Shaping a minibinder against a pyridoxamine 5'-phosphate oxidase family protein

The starting design was an 88-residue helical minibinder that laid its second helix, and a little of its third, against a pyridoxamine 5'-phosphate oxidase family protein from Alphaproteobacteria. Every structure and binding verdict here came from computation, not experiment.

Target sequence: MFLESDVNAALEAAKATIEKTRLCIAATAGDDGVVNARIVQKLSFDDQWSVTFPSDLTSRKTVEVERSGKLTLLFEDDTEAAYATLIGTATVLSDLETKQKYWVEDLNRWFPQGATSENAVIIKLKTERIEVWNMARGITPEPIGLRAAVLERAGDHWQRLA

Starting binder sequence: GLSPPQQLAIYYKGMLEAGVVLTPFEKRALRIIFNYYNELKEELAEAEGKDPERAAKLKAAIERSAEHLIKVIIEFVERDAADQAAAQ

Structure prediction before any mutation:
Amino acid sequence: MFLESDVNAALEAAKATIEKTRLCIAATAGDDGVVNARIVQKLSFDDQWSVTFPSDLTSRKTVEVERSGKLTLLFEDDTEAAYATLIGTATVLSDLETKQKYWVEDLNRWFPQGATSENAVIIKLKTERIEVWNMARGITPEPIGLRAAVLERAGDHWQRLA
Amino acid sequence: GLSPPQQLAIYYKGMLEAGVVLTPFEKRALRIIFNYYNELKEELAEAEGKDPERAAKLKAAIERSAEHLIKVIIEFVERDAADQAAAQ
Repeated sequence: MFLESDVNAALEAAKATIEKTRLCIAATAGDDGVVNARIVQKLSFDDQWSVTFPSDLTSRKTVEVERSGKLTLLFEDDTEAAYATLIGTATVLSDLETKQKYWVEDLNRWFPQGATSENAVIIKLKTERIEVWNMARGITPEPIGLRAAVLERAGDHWQRLA
Repeated sequence: GLSPPQQLAIYYKGMLEAGVVLTPFEKRALRIIFNYYNELKEELAEAEGKDPERAAKLKAAIERSAEHLIKVIIEFVERDAADQAAAQ
């Protein structure tokens, strides 16, 4: 059984890893149980543990997200010997208002029309499960500290399972 | 009684005086954890006398980090002792 402070310690460790990096790994469900992964650029991370990143409408990752509704994002910080994995459901958002909300200028390199680019979409992860490991902050659950702390969404709060 | 940071100093000194031979992994682990611990102390020095709520949170985090370091040091000392016994 975990105390509220144990839950908060794990959440803070995960937040530190996520907030440090602009890039992360996005894993999507492919055919025949295959998992496909690539680097994506994090555009936002909010207090509801949602993450957004840009994508091309016709890319394999976008097609796979539309098909499965599932997404995993992995963040890494070598300086703390840490990772955080966000797992949940995702939506592909193509409306102009959403694209303008999250748009950053360096995306214009890939999307020359900016947020109005027809092939630009925003993928938004709604996080349902967090897995976190952090040597510096002591989030290294038994046995031997090889397994991640695990949190799952429970209504408007997080419950720690490991 | 001694605070966790004061206890940490004793355990760390004891490890050094006993001549414990750390593995490369153990050296890296202590460096990473001590770096975090020291960063908290620097943040506390900046917050103290200016932001009482932040200072209180940092003091608690420093104590938790010191307790973590003590546990890790004990584990590494015990591993080294076991290795020395097996080598005889």

On the binder's second helix, Phe25, Ala29 and Ile33 gathered around the target's Met135. Ile32 rested on target Glu80 and Ala136, Tyr36 lay against Ala136 and Arg137, and Arg28 formed a salt bridge with Asp78. From the third helix, His68 touched target Gly138. Each candidate carried mutations in the binder and was compared with its parent, the best design up to that point.

The first candidate, I32A+I33L, was far less likely to bind, by the model. It had no reliable placement on the target. Alanine removed most of the side chain that had covered target Glu80 and Ala136, while leucine shifted the branching beside Met135, so either may have loosened the fit.

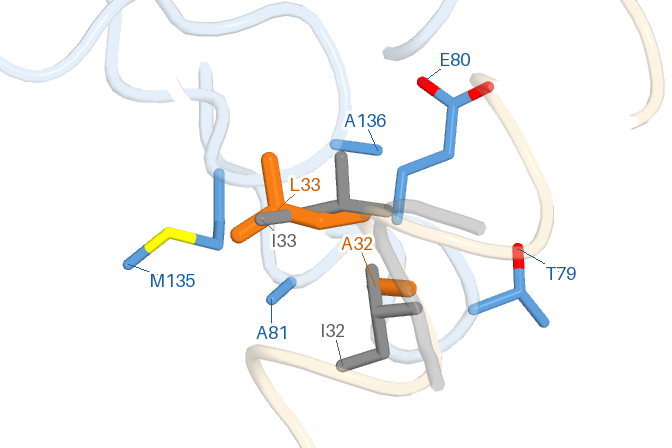
I32A+I33L near target Glu80, Met135 and Ala136, with old side chains gray, new ones orange and target residues blue. Throughout, dashed lines are the polar contacts of just the one model drawn; the text goes by what most predictions agree on, which may be fewer bonds.

With R28L+I32L+Y36I, the predicted chance of binding fell sharply, and the model could not settle on a complex. Leucine could not replace the salt bridge from Arg28 to target Asp78. The other mutations reshaped the contact with Glu80 and removed the ring lying on Ala136 and Arg137, leaving several possible causes.

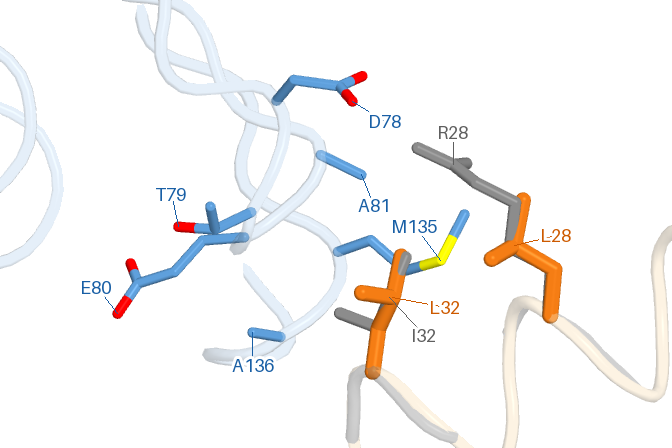
I32L and R28L, laid onto the parent's pose, near target Asp78, Glu80 and Ala136.

A29M+H68M also left the binder much less likely to bind in the model. Its position became uncertain. Ala29 had sat against target Met135, where a long methionine may not fit, and the ring of His68 on Gly138 had given way to a flexible chain.

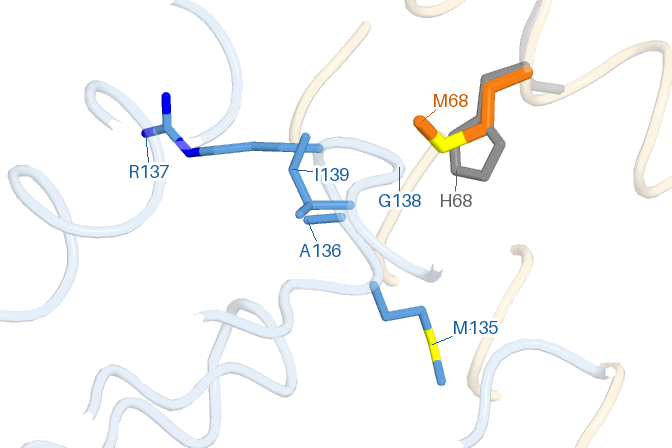
H68M, laid onto the parent's pose, near target Met135 through Ile139.

The model rated I33F+K71W far less likely to bind. Ile33 had pressed on target Met135, whereas Lys71 had only grazed Glu142. No convincing arrangement emerged with large aromatic rings at both positions, perhaps because they crowded the interface.

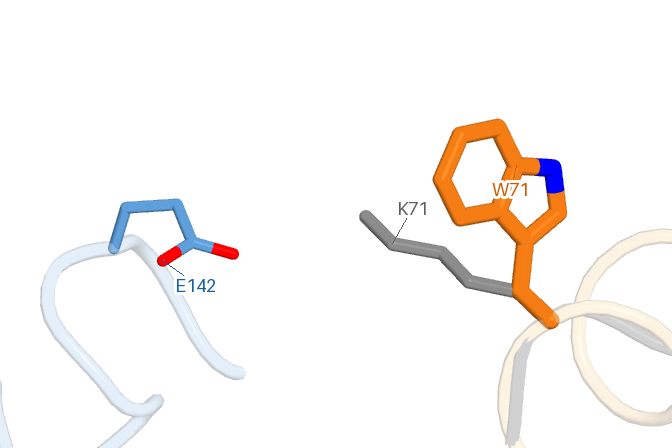
K71W, laid onto the parent's pose, beside target Glu142.

For I32V+Y36H+H68K, modelled binding was again much less likely. Smaller side chains replaced those on target Glu80, Ala136 and Arg137, and lysine brought a positive charge to the position facing Gly138, next to Arg137. Without a dependable complex, these effects could not be separated.

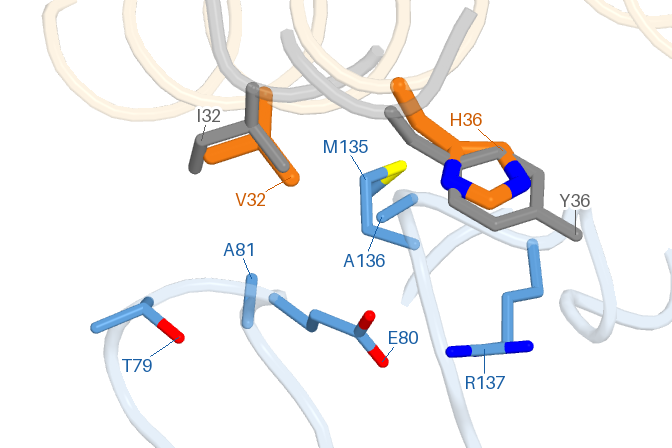
I32V and Y36H near target Glu80, Ala136 and Arg137.

I32W+I33H+Y36L brought a steep drop in the predicted likelihood of binding. The binder found no clear seat. Tryptophan may have been too bulky against target Glu80 and Ala136, histidine was a polar partner for the greasy Met135, and leucine offered Arg137 no ring.

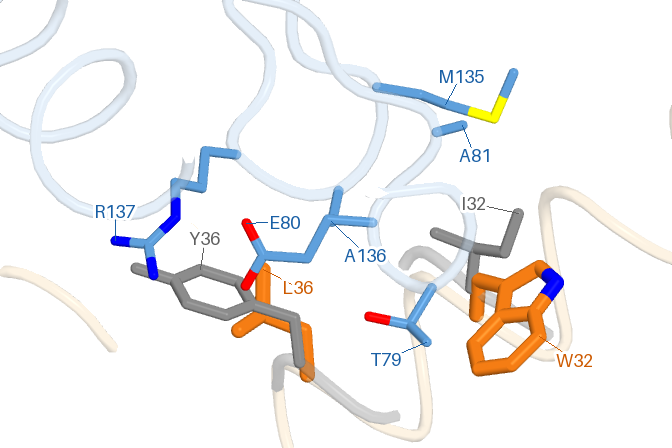
I32W and Y36L, laid onto the parent's pose, near target Glu80, Ala136 and Arg137.

I32V+K57E+A61K was more likely to bind, by the model, and became the parent. Val32 kept isoleucine's contacts with target Glu80 and Ala136 and added Ala81 and Met135, while Arg28 gained a hydrogen bond to the backbone of Asp78. The shorter side chain may have let the helix settle closer. On the third helix, Lys61 formed a salt bridge with target Glu12, which alanine could not do, and position 57 still had no lasting contact. Valine had also appeared in a poorly rated candidate, so it did not ensure a gain.

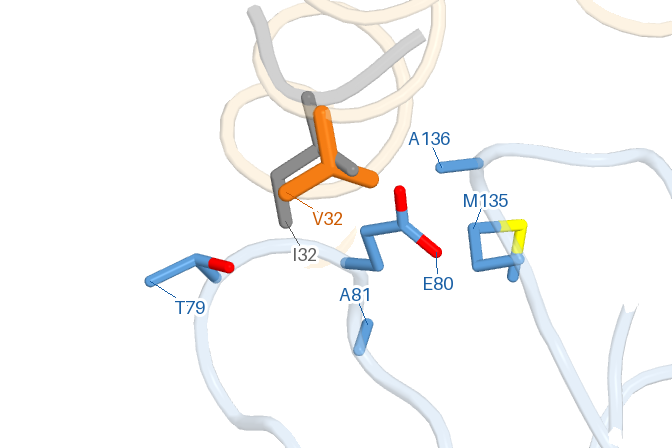
I32V near target Glu80, Ala81, Met135 and Ala136.

On this new parent, R28A+A29M+V32I made predicted binding far less likely. No trustworthy complex remained. Alanine gave up both the salt bridge and the hydrogen bond to target Asp78, and the other mutations added bulk around Met135. Both candidates with Met29 had now fared badly, though neither tested it alone.

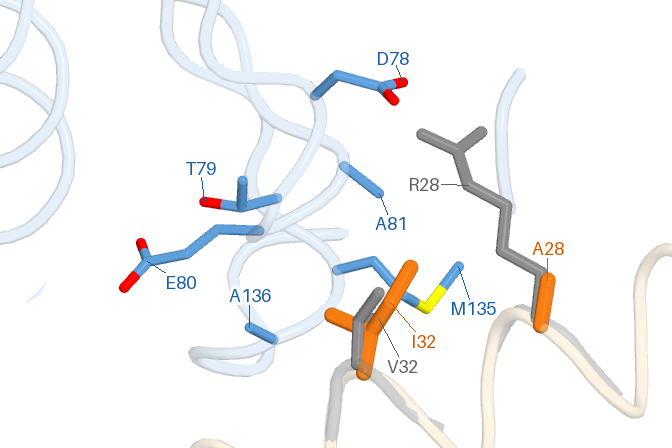
V32I and R28A, laid onto the parent's pose, near target Asp78, Glu80 and Met135.

G1S+E75V raised the modelled likelihood of binding, and both mutations were carried forward. Position 1 stayed clear of the target. Glu75 had only brushed target Ile144, but Val75 packed against Pro143, and the binder's Phe25 and Phe76 now met Ile144. Binder Glu39 also no longer sat close to the like-charged target Glu80. A nonpolar side chain plausibly suited this hydrophobic loop better than a carboxylate, although the two mutations were not separated.

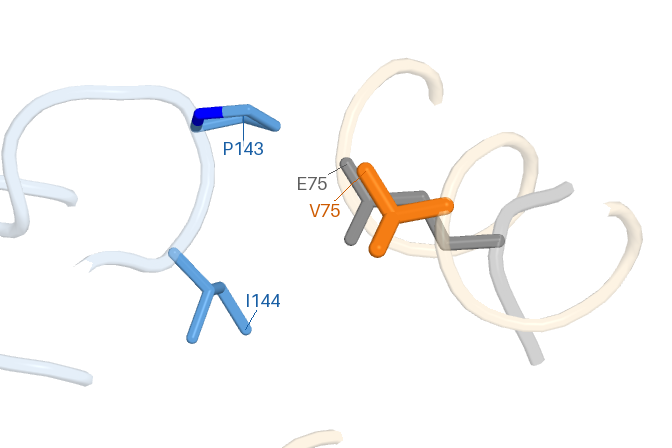
E75V beside target Pro143 and Ile144.

K61G+K71Y+V72Q was much less likely to bind, according to the model. Glycine lost the salt bridge to target Glu12. Tyr71 made a hydrogen bond to Glu142 in place of lysine's packing on Pro143, and the polar Gln72 hardly reached Ile144, on which valine had rested. Binder Val75 and Phe76 lost their hold on that loop too, and Glu39 again approached target Glu80. The new hydrogen bond apparently could not make up for all this.

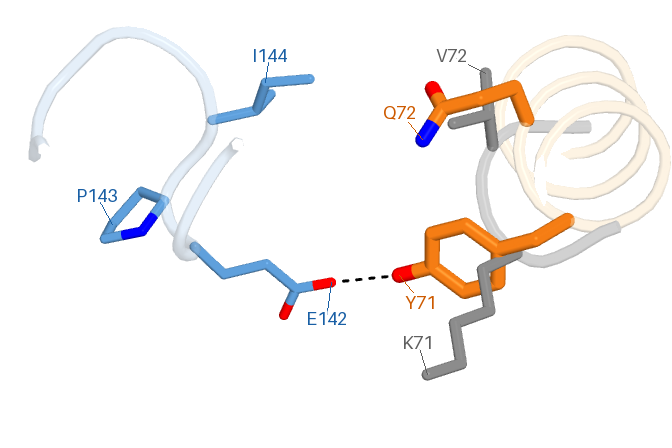
K71Y and V72Q beside target Glu142, Pro143 and Ile144.

Predicted prospects of binding dropped a long way with F25N+H68W+V72F. The model could not place it with confidence. Asparagine removed the ring spanning target Met135 and Ile144, while tryptophan and phenylalanine probably overfilled the spaces against Gly138 and Ile144.

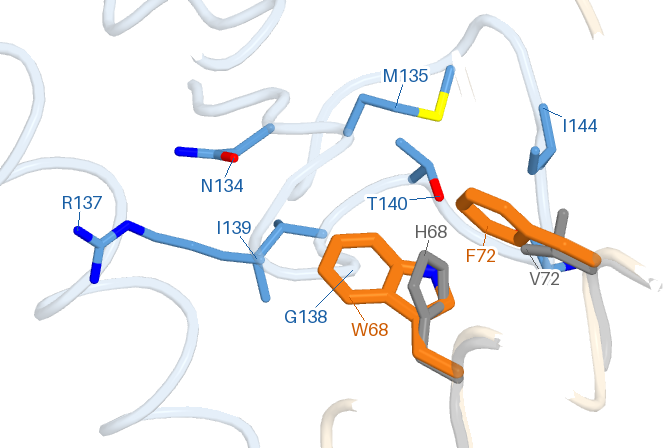
H68W and V72F, laid onto the parent's pose, near target Met135, Gly138 and Ile144.

R28L+Y36F+K61A came out less likely to bind in the model. Phe36 preserved tyrosine's packing on target Ala136 and Arg137, but Leu28 and Ala61 lost touch with the target, giving up the links to Asp78 and Glu12. The binder still docked, suggesting that these charge pairs helped without being indispensable.

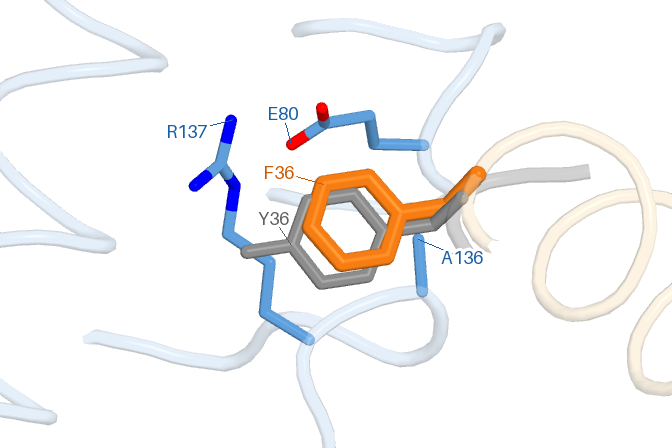
Y36F near target Glu80, Ala136 and Arg137.

The model judged A9P+L69S more likely to bind, making it the parent. Neither position, in the first and third helices respectively, held a stable target contact before or after. Elsewhere, binder Arg28 packed on target Ala81, and Glu39 came close to Glu80, an unfavorable pairing. The contacts did not explain the gain.

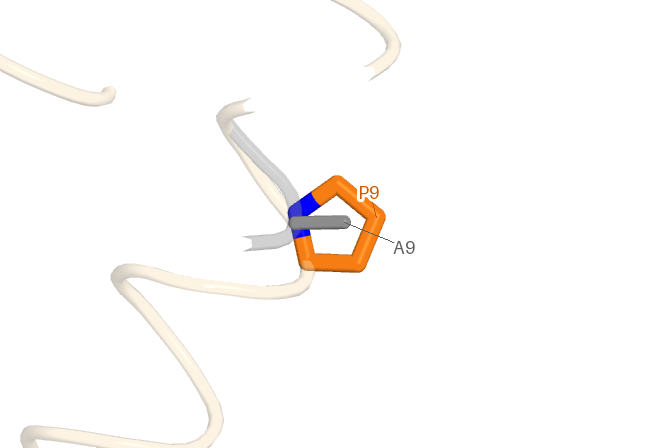
A9P, with no target residue close enough to be drawn.

Y36F+K61R lowered the computed likelihood of binding. Phe36 again kept the packing on target Ala136 and Arg137. Arg61, despite retaining a positive charge, lost the salt bridge to Glu12 and lay near the like-charged Arg137. That may have outweighed the relief of two repulsions, binder Glu39 with target Glu80 and binder Glu57 with target Glu12. The missing tyrosine hydroxyl could also have mattered.

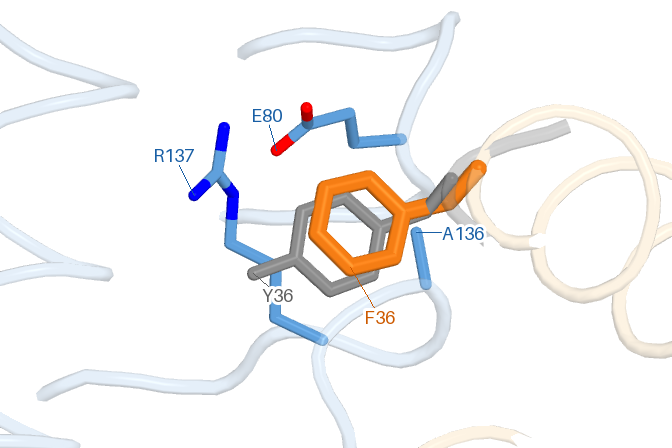
Y36F beside target Glu80, Ala136 and Arg137.

V32I+H68Y was far less likely to bind, by the model, which gave it no secure position. In the parent, His68 had packed on target Gly138 and hydrogen-bonded to the backbone of Met135, a geometry the longer tyrosine was unlikely to reproduce. Isoleucine added bulk where Val32 had nestled, but the starting design had docked with it, which cast more suspicion on the tyrosine.

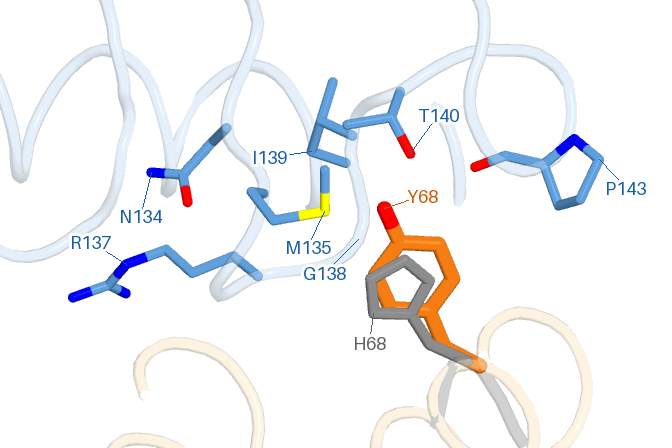
H68Y, laid onto the parent's pose, near target Met135, Arg137 and Gly138.

With A29R+V72Q, binding became much less likely in the prediction, and the complex was again unresolved. A long, charged arginine replaced the small Ala29 against target Met135, and glutamine replaced the valine on Ile144. Both put polar groups where nonpolar surfaces had met, a probable mismatch.

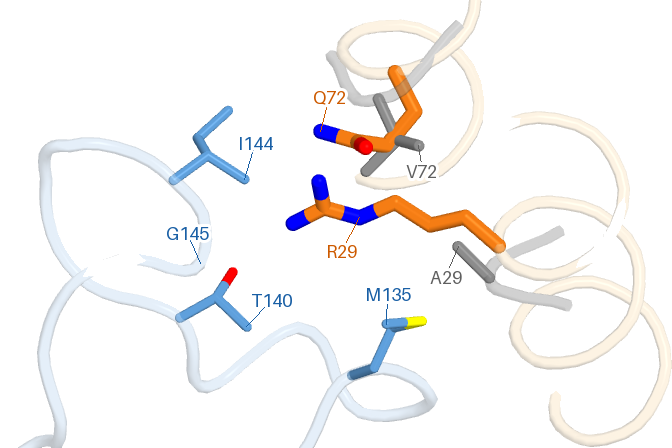
A29R and V72Q near target Met135, Thr140 and Ile144.

The best design overall was therefore the A9P+L69S candidate, carrying G1S+A9P+I32V+K57E+A61K+L69S+E75V relative to the start. By the model it was far more likely to bind than the starting design, and its interface was predicted with confidence.

Final binder sequence: SLSPPQQLPIYYKGMLEAGVVLTPFEKRALRVIFNYYNELKEELAEAEGKDPERAAELKAKIERSAEHSIKVIIVFVERDAADQAAAQ

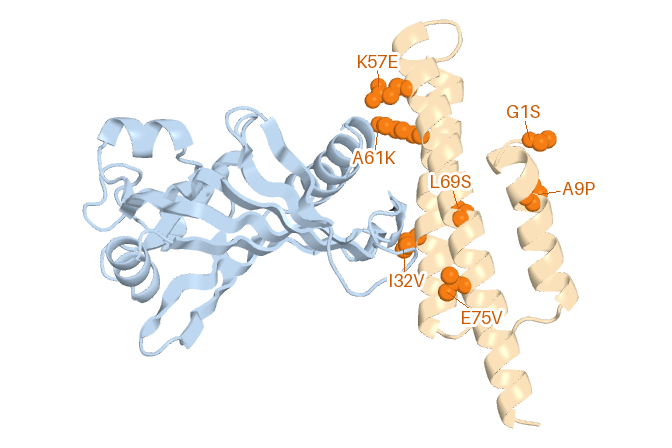
The final complex, with the target pale blue, the binder pale orange and side chains that differ from the start as orange spheres.

Taken together, the predictions favored a close, nonpolar fit around target Met135, supplied by binder Phe25, Ala29, Val32 and Ile33, with an aromatic Tyr36 over target Ala136 and Arg137. They favored histidine at binder position 68, against target Gly138 and the Met135 backbone; every candidate replacing it fared far worse. The target's Pro143 and Ile144 were best served by the binder's hydrophobic Val72, Val75 and Phe76, helped by Phe25 and Lys71. Around this core, the preferred design paired binder Arg28, Lys61 and Arg64 with target Asp78, Glu12 and Asp6, respectively, though position 64 was never varied.

The predictions argued against extra bulk at binder positions 29, 32, 33 and 68, polar side chains facing the hydrophobic patches, and loss of the salt bridges, even through an arginine at 61. Because mutations always came in groups, each of these preferences remained an inference.